The target was cytochrome c6: MRMLKALLSLFMVLLISGCGEEAVEGRWYAQAQVNRGKQVFVENCAECHGRSAQGAFNWRSPLDDGAYPPPPLNGSAHAWHHSFDTLMRTIDKGGIPVGGQMPAFEDKLSEGEKEAAIAYFQSQWDDRIYKAWLDRGGR

The starting binder was a nanobody (VHH): QLQLVESGGGLVQAGGSMRLSCAASGSSSPTKEGWHRQAPGKQRELVAAIRRDGTAYDDSVKGRFTISRDNTKNTVYLQMNSLKVEDTAVYYCARTTFRKFYFKGYWGQGTQVTVSS

In silico complex, binder last:
Amino acid sequence: MRMLKALLSLFMVLLISGCGEEAVEGRWYAQAQVNRGKQVFVENCAECHGRSAQGAFNWRSPLDDGAYPPPPLNGSAHAWHHSFDTLMRTIDKGGIPVGGQMPAFEDKLSEGEKEAAIAYFQSQWDDRIYKAWLDRGGR
Amino acid sequence: QLQLVESGGGLVQAGGSMRLSCAASGSSSPTKEGWHRQAPGKQRELVAAIRRDGTAYDDSVKGRFTISRDNTKNTVYLQMNSLKVEDTAVYYCARTTFRKFYFKGYWGQGTQVTVSS
Repeated sequence: MRMLKALLSLFMVLLISGCGEEAVEGRWYAQAQVNRGKQVFVENCAECHGRSAQGAFNWRSPLDDGAYPPPPLNGSAHAWHHSFDTLMRTIDKGGIPVGGQMPAFEDKLSEGEKEAAIAYFQSQWDDRIYKAWLDRGGR
Repeated sequence: QLQLVESGGGLVQAGGSMRLSCAASGSSSPTKEGWHRQAPGKQRELVAAIRRDGTAYDDSVKGRFTISRDNTKNTVYLQMNSLKVEDTAVYYCARTTFRKFYFKGYWGQGTQVTVSS
């Protein structure tokens, strides 16, 4: 009777703990990365991109010097046109070279923090947009 | 109400130095500040930019020009060394602000820099 109770407890623990480490269905990221990514995004990105990654209200209107305001990253604009590697490089190097609006984060954020930030804003892409991203070679 | 006021332009001999200043007369938190220039018959072009994370320069001025910022005076400077005749232009300071999810750009009136041979 003691060994059977120990086996049932072990199986329950294994079943419960497996949910937080697996990728979200049909996505590359786990929910834990999305949760961490929200914190990273709010602390580092939301000042310009908004807490829900909605971007600047005037994002479609270039400034007089040709620069664009921060775009939406929530799937409603052009972020899904860029591969994961391009998104990572953009976070590393900042926006368009020389005089761009977005700062570089390669010396501020770890690899995992950058990945988590992407997971957060991609978690707001509906399944249609995410699939289109995959079909364009986004992974 | 934000106004940008440039000063420090004028006439200088080739090889000389000049310092431009851009004072902001309103309170705002800039996301980017910079200097552009427009030579006669040419498009306005970026010369130098400064953000919290660093500076950037056009290749034609790299090593000769230095952008810097004095937060206490809300002023941006452009130190121009080893000036060339081709640096002759109207220099405009610019500032970008972000507030309530709206980006806005501001320009100064411009200051003439003339480099004589």

The site on the target combined a helical stretch, Glu43 to Cys48, with loops bearing nonpolar residues such as Phe57, Leu63 and Pro103 and the acidic pair Asp64 and Asp65. All structures and binding outcomes described here were computed, and none was measured.

## Round 1: CDR3

Mutating binder Thr96 to Ser and Phe103 to Tyr was predicted to impair binding. Neither this variant nor the starting design could be placed reliably on the target, so contacts offered no explanation. The starting design remained the baseline.

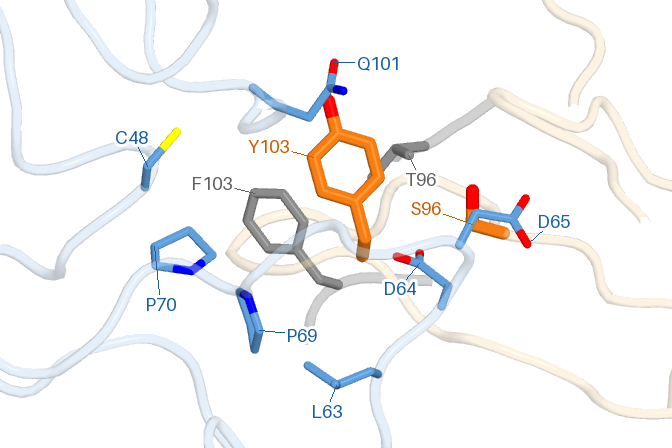
Phe103 to Tyr and Thr96 to Ser (old side chains gray, new orange), with target Leu63, Pro69 and Pro70 (blue). These views use one predicted model apiece and draw its polar contacts as dashes; the text follows the consensus of the predictions, so the two can differ.

## Round 2: CDR2 and position 104

Predicted affinity decreased with Arg51 to Phe, Asp53 to Gly, Ala56 to Gly and Lys104 to Ser. The binding mode stayed uncertain, leaving the loss unexplained.

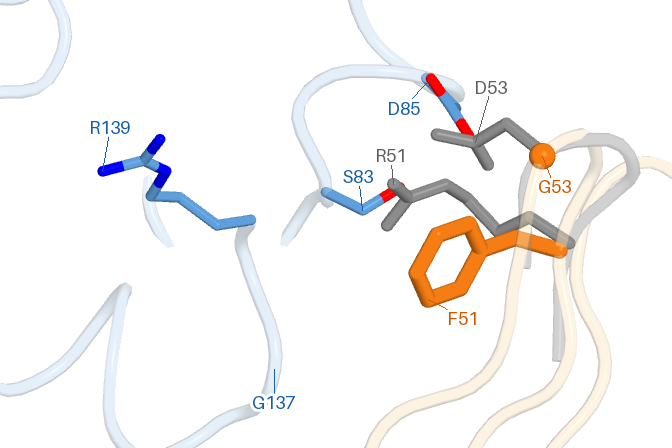
Arg51 to Phe and Asp53 to Gly near target Ser83, Asp85 and Arg139, with the old binder laid onto the new pose.

## Round 3: Positions 56 and 105

Ala56 to Gly with Gly105 to Lys was expected to help, and both entered the baseline. A defined pose emerged, in which Lys105 lay against target Asp65 and formed a salt bridge, while Gly56 only grazed target Pro97 and Val98. Charge pairing plausibly contributed, although the mutations were not tested separately.

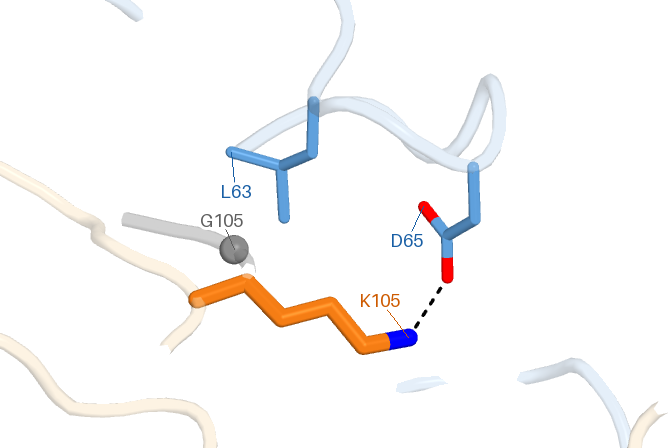
Gly105 to Lys, with target Leu63 and Asp65.

## Round 4: Positions 32 and 54

With Lys32 to Leu and Gly54 to Ala, predicted binding was much stronger, and both were kept. Lys32 had touched target Gln101 and hydrogen-bonded to the target backbone at Val98 and Gly100. Leu32 rested on target Gln101 and Pro103, while Ala54 reached target Phe105 where glycine had no stable partner.

The pose shifted, bringing binder Leu46 onto target Ile96 and costing binder Arg51 its hydrogen bonds to the target's Gly100 and Met102 backbone. The pair probably gained by covering nonpolar surface.

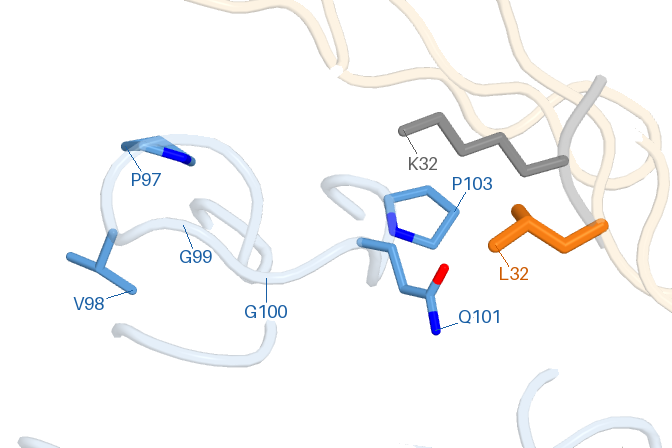
Lys32 to Leu, with target Val98, Gly100, Gln101 and Pro103.

## Round 5: Position 55 and the CDR3 aromatics

Thr55 to Pro, Phe98 to Tyr, Tyr102 to Arg and Phe103 to His were predicted to impair binding severely. No reliable pose remained. Thr55 had made a main-chain hydrogen bond with target Ala104, which proline could have disrupted. The aromatic rings had covered target residues including Cys48, Phe57, Pro69 and Pro70. No single mutation could be blamed.

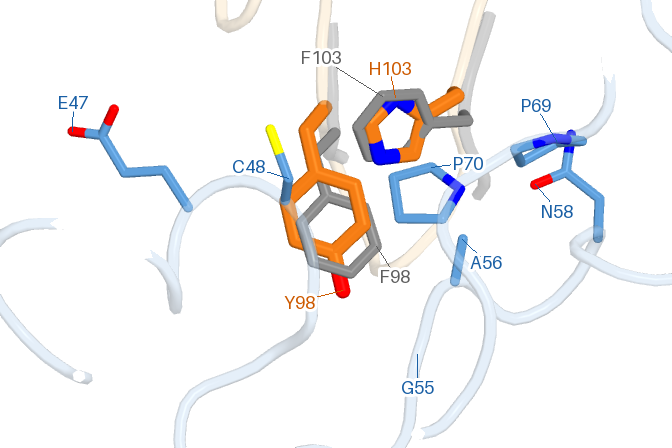
Phe103 to His and Phe98 to Tyr, with target Cys48, Ala56, Pro69 and Pro70.

## Round 6: Positions 49 and 105

Predicted affinity decreased sharply with Ala49 to Met and Lys105 to Leu. Met49 lay against target Ile96 and Gln101 through Pro103, which alanine had scarcely reached. Leu105 still touched target Leu63 and Asp65 but lacked lysine's salt bridge and its hydrogen bond to target Gln101. Binder Trp107 also lost its hydrogen bond to target Asp64. Branched leucine may have fitted poorly, or Met49 may have crowded the interface.

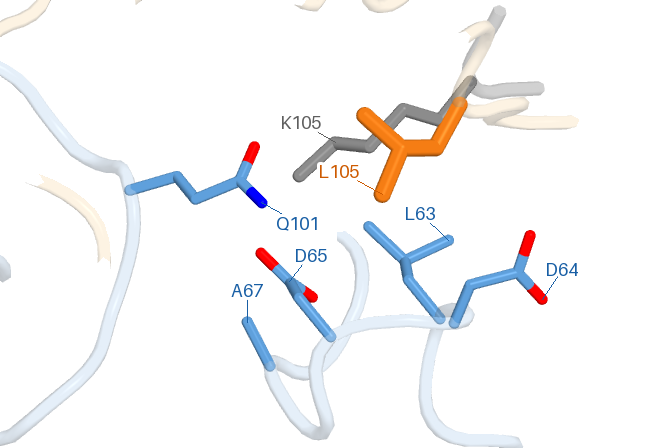
Lys105 to Leu, with target Leu63, Asp64, Asp65 and Gln101.

## Round 7: CDR2 and CDR3

Arg51 to Tyr, Asp53 to Glu, Thr96 to Ser and Tyr102 to Ile were predicted to improve binding, and all joined the baseline. Tyr51 replaced arginine's salt bridge to target Glu47 with a hydrogen bond, stayed against target Asn44 and reached target Phe105. Binder Ala54 gained contact with target Pro103.

Glu53 gave up aspartate's salt bridge to target Lys108, Ile102 kept target Phe57 but released Asn58, and position 96 still had no steady partner. Better nonpolar packing may have outweighed the losses, though no mutation was isolated.

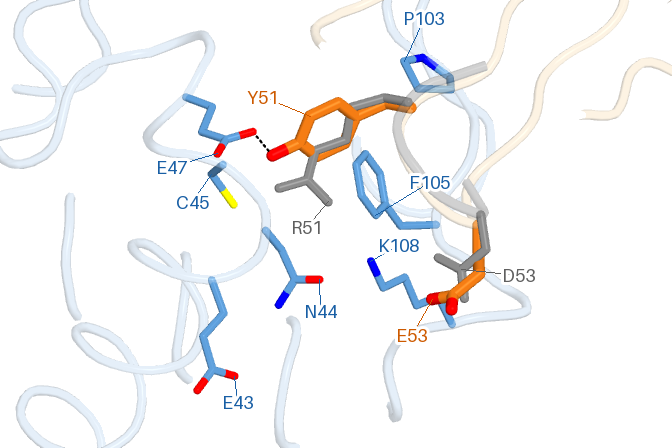
Arg51 to Tyr and Asp53 to Glu, with target Asn44, Glu47, Phe105 and Lys108.

## Round 8: Positions 51 and 101

Tyr51 to Phe with Phe101 to Glu left predicted binding about the same, and the baseline stood. Phe51 lost the hydrogen bond to target Glu47 and contact with target Phe105. Glu101 no longer lay against target Phe57 but preserved their main-chain hydrogen bond. Neither the hydroxyl at 51 nor the ring at 101 appeared essential.

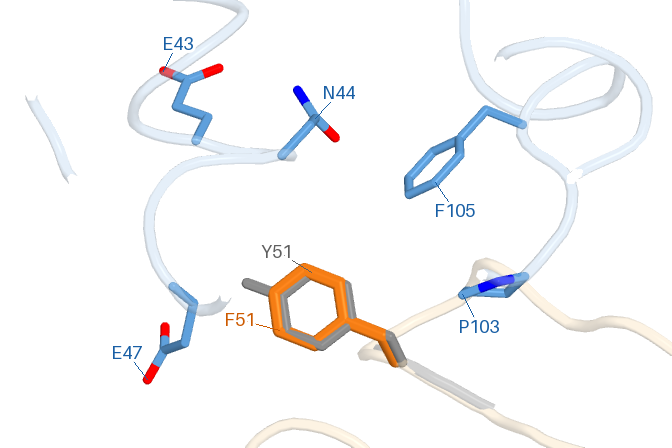
Tyr51 to Phe, with target Asn44, Glu47 and Phe105.

## Round 9: Positions 32 and 105

The variant carrying Leu32 to Arg and Lys105 to Tyr was expected to be a much weaker binder. Arg32 hydrogen-bonded to target Gln101 but abandoned leucine's packing on target Gln101 and Pro103. Tyr105 exchanged the salt bridge to target Asp65 for a hydrogen bond. Returning a charge to position 32 may have been costly, as may the rigid ring at 105.

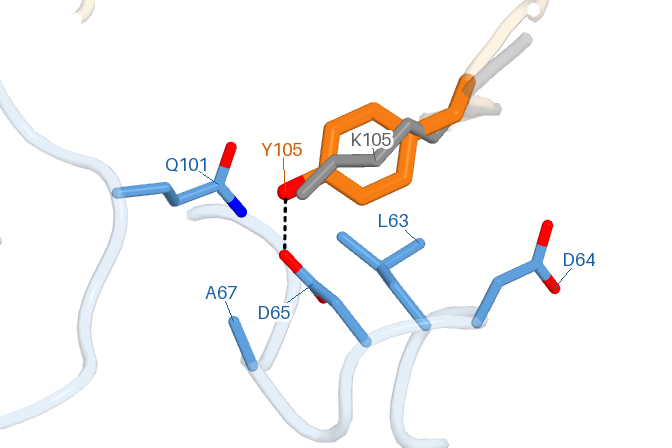
Lys105 to Tyr, with target Leu63, Asp65 and Gln101.

## Round 10: Positions 56, 58, 101 and 105

Gly56 to Thr, Asp58 to Ser, Phe101 to Tyr and Lys105 to Asn were expected to hurt greatly. Thr56 hydrogen-bonded to the backbone of target Ala104, while binder Thr55 lost its own bond there. Ser58 lost a faint contact with target Ile96, and Tyr101 left target Gln54. Asn105 hydrogen-bonded to target Asp65 and Gln101 without a salt bridge. Disturbed backbone pairing and the shorter side chain at 105 were both plausible causes.

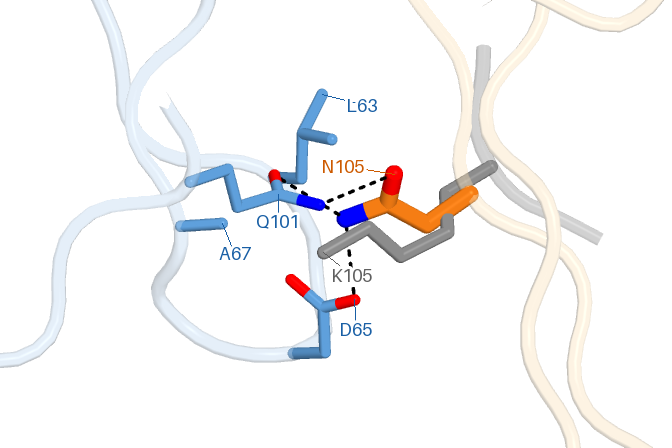
Lys105 to Asn, with target Leu63, Asp65 and Gln101.

## Round 11: Positions 51 and 103

Predicted binding was weaker with Tyr51 to Phe and Phe103 to Val. Phe51 retained only its packing against target Glu47, and binder Arg52 lost its salt bridge to that residue. Val103 still touched target Leu63 and Pro69 but fell short of Pro70. Because Phe51 had been tolerated in round 8, the lost ring at 103 was the likelier cause.

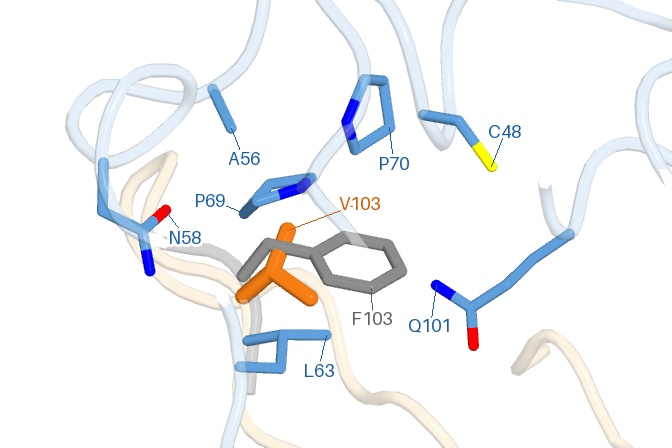
Phe103 to Val, with target Leu63, Pro69 and Pro70.

## Round 12: Positions 98 and 101

Predicted affinity hardly changed with Phe98 to Tyr and Phe101 to Gly, and neither was kept. Tyr98 left target Cys48 but reached Gly50 and hydrogen-bonded to the target's Gly55 backbone. Gly101 lost the ring's contacts with target Gln54 and Phe57 yet held the main-chain bond, suggesting that backbone mattered most there.

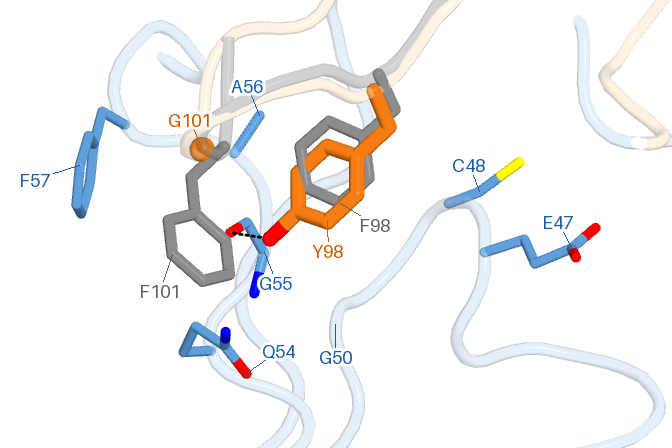
Phe98 to Tyr and Phe101 to Gly, with target Cys48, Gln54, Gly55 and Phe57.

## Round 13: Positions 101 and 102

Phe101 to Gly with Ile102 to Val was predicted to be roughly neutral, leaving the baseline unchanged. Gly101 again preserved the backbone bond to target Phe57, while Val102 lost contact with that residue and merely brushed target Asn58. Side-chain packing against target Phe57 thus seemed dispensable.

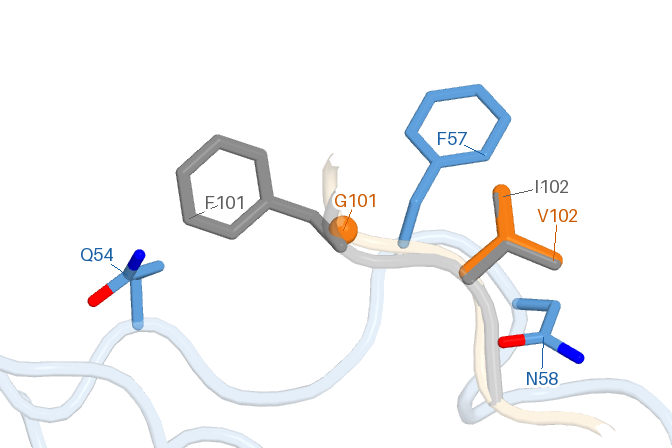
Phe101 to Gly and Ile102 to Val, with target Gln54, Phe57 and Asn58.

## Round 14: Positions 32 and 55

With Leu32 to Asp and Thr55 to Ser, predicted affinity decreased steeply. The binder could no longer be placed with confidence. Serine could in principle maintain threonine's backbone bond to target Ala104, so suspicion fell on Asp32. Burying its carboxylate where leucine had covered target Gln101 and Pro103 would probably carry a high desolvation cost.

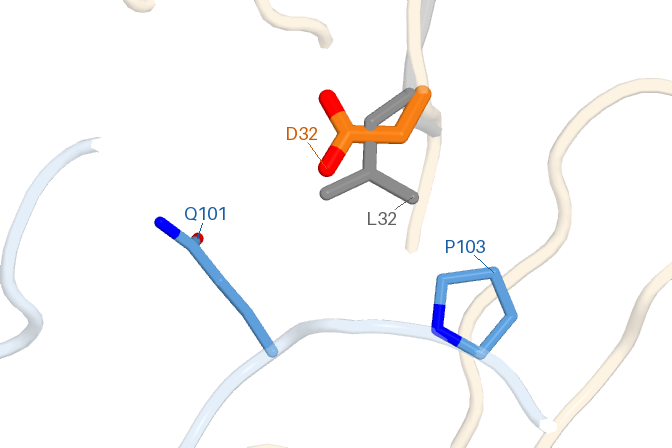
Leu32 to Asp beside target Gln101 and Pro103, with the variant laid onto the earlier design's pose.

## Round 15: Positions 53 and 105

Glu53 to Leu with Lys105 to Leu was expected to hurt. Leu53 turned a glancing contact with target Lys108 into packing and a backbone hydrogen bond. Leu105 kept target Leu63 but lost Asp65 and Gln101, and binder Arg52 lost its salt bridge to target Glu47. Together with round 6, this suggested that leucine suited position 105 poorly.

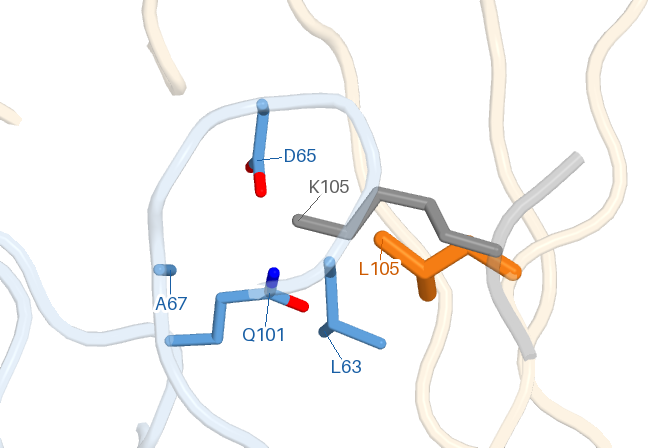
Lys105 to Leu, with target Leu63, Asp65 and Gln101.

## Round 16: Positions 51 and 105

Tyr51 to Trp and Lys105 to Met left predicted binding essentially unchanged, and neither was adopted. Trp51 reproduced tyrosine's contacts, including the hydrogen bond to target Glu47. Met105 lost lysine's polar bonds but lay along target Leu63, Asp65 and Gln101, while binder His36 gained a hydrogen bond to target Asp65. Unless Trp51 masked a loss, a long, flexible side chain could apparently serve at 105 without a charge.

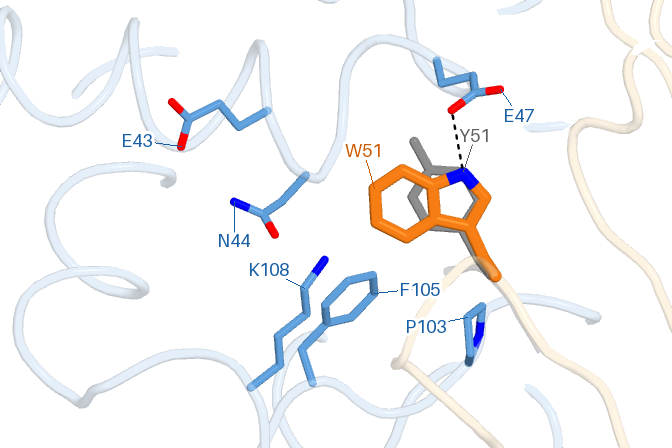
Tyr51 to Trp, with target Asn44, Glu47 and Phe105.

## What the predictions favored

The best design came from round 7 and was expected to be a much stronger binder than the start: QLQLVESGGGLVQAGGSMRLSCAASGSSSPTLEGWHRQAPGKQRELVAAIYREATGYDDSVKGRFTISRDNTKNTVYLQMNSLKVEDTAVYYCARSTFRKFIFKKYWGQGTQVTVSS

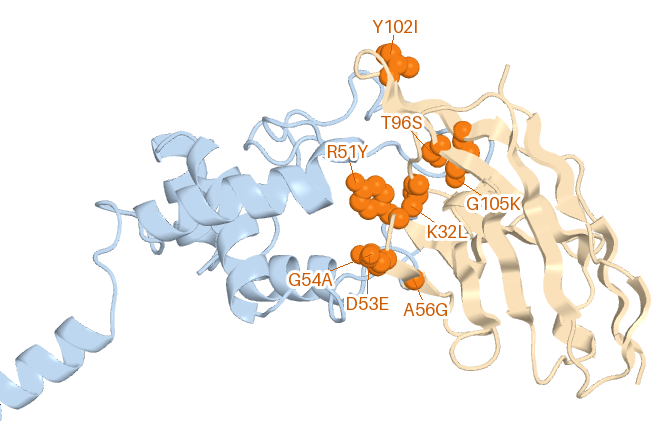
The final complex, with the target pale blue, the binder pale orange and side chains that differ from the start as orange spheres.

The predictions favored nonpolar cover for the target's Ile96 to Phe105 stretch, supplied by binder Leu32, Leu46 and Ala54. At the target helix, they favored an aromatic residue at binder position 51, with Arg52 pairing with target Glu47. In CDR3, they favored an aromatic ring at 98 and phenylalanine at 103, the latter against target Leu63, Pro69 and Pro70. Near the target's acidic pair, a long, unbranched lysine or methionine suited binder position 105, alongside Trp107.

Main-chain hydrogen bonds tied binder positions 55 and 101 to target Ala104 and Phe57, and the binder's side chains at 101 and 102 could shrink at little predicted cost. Although mutations always came in groups, the predictions argued against a charge at binder position 32, replacing Phe103, disturbing the backbone pairing of Thr55, and placing a short, branched or aromatic side chain at 105.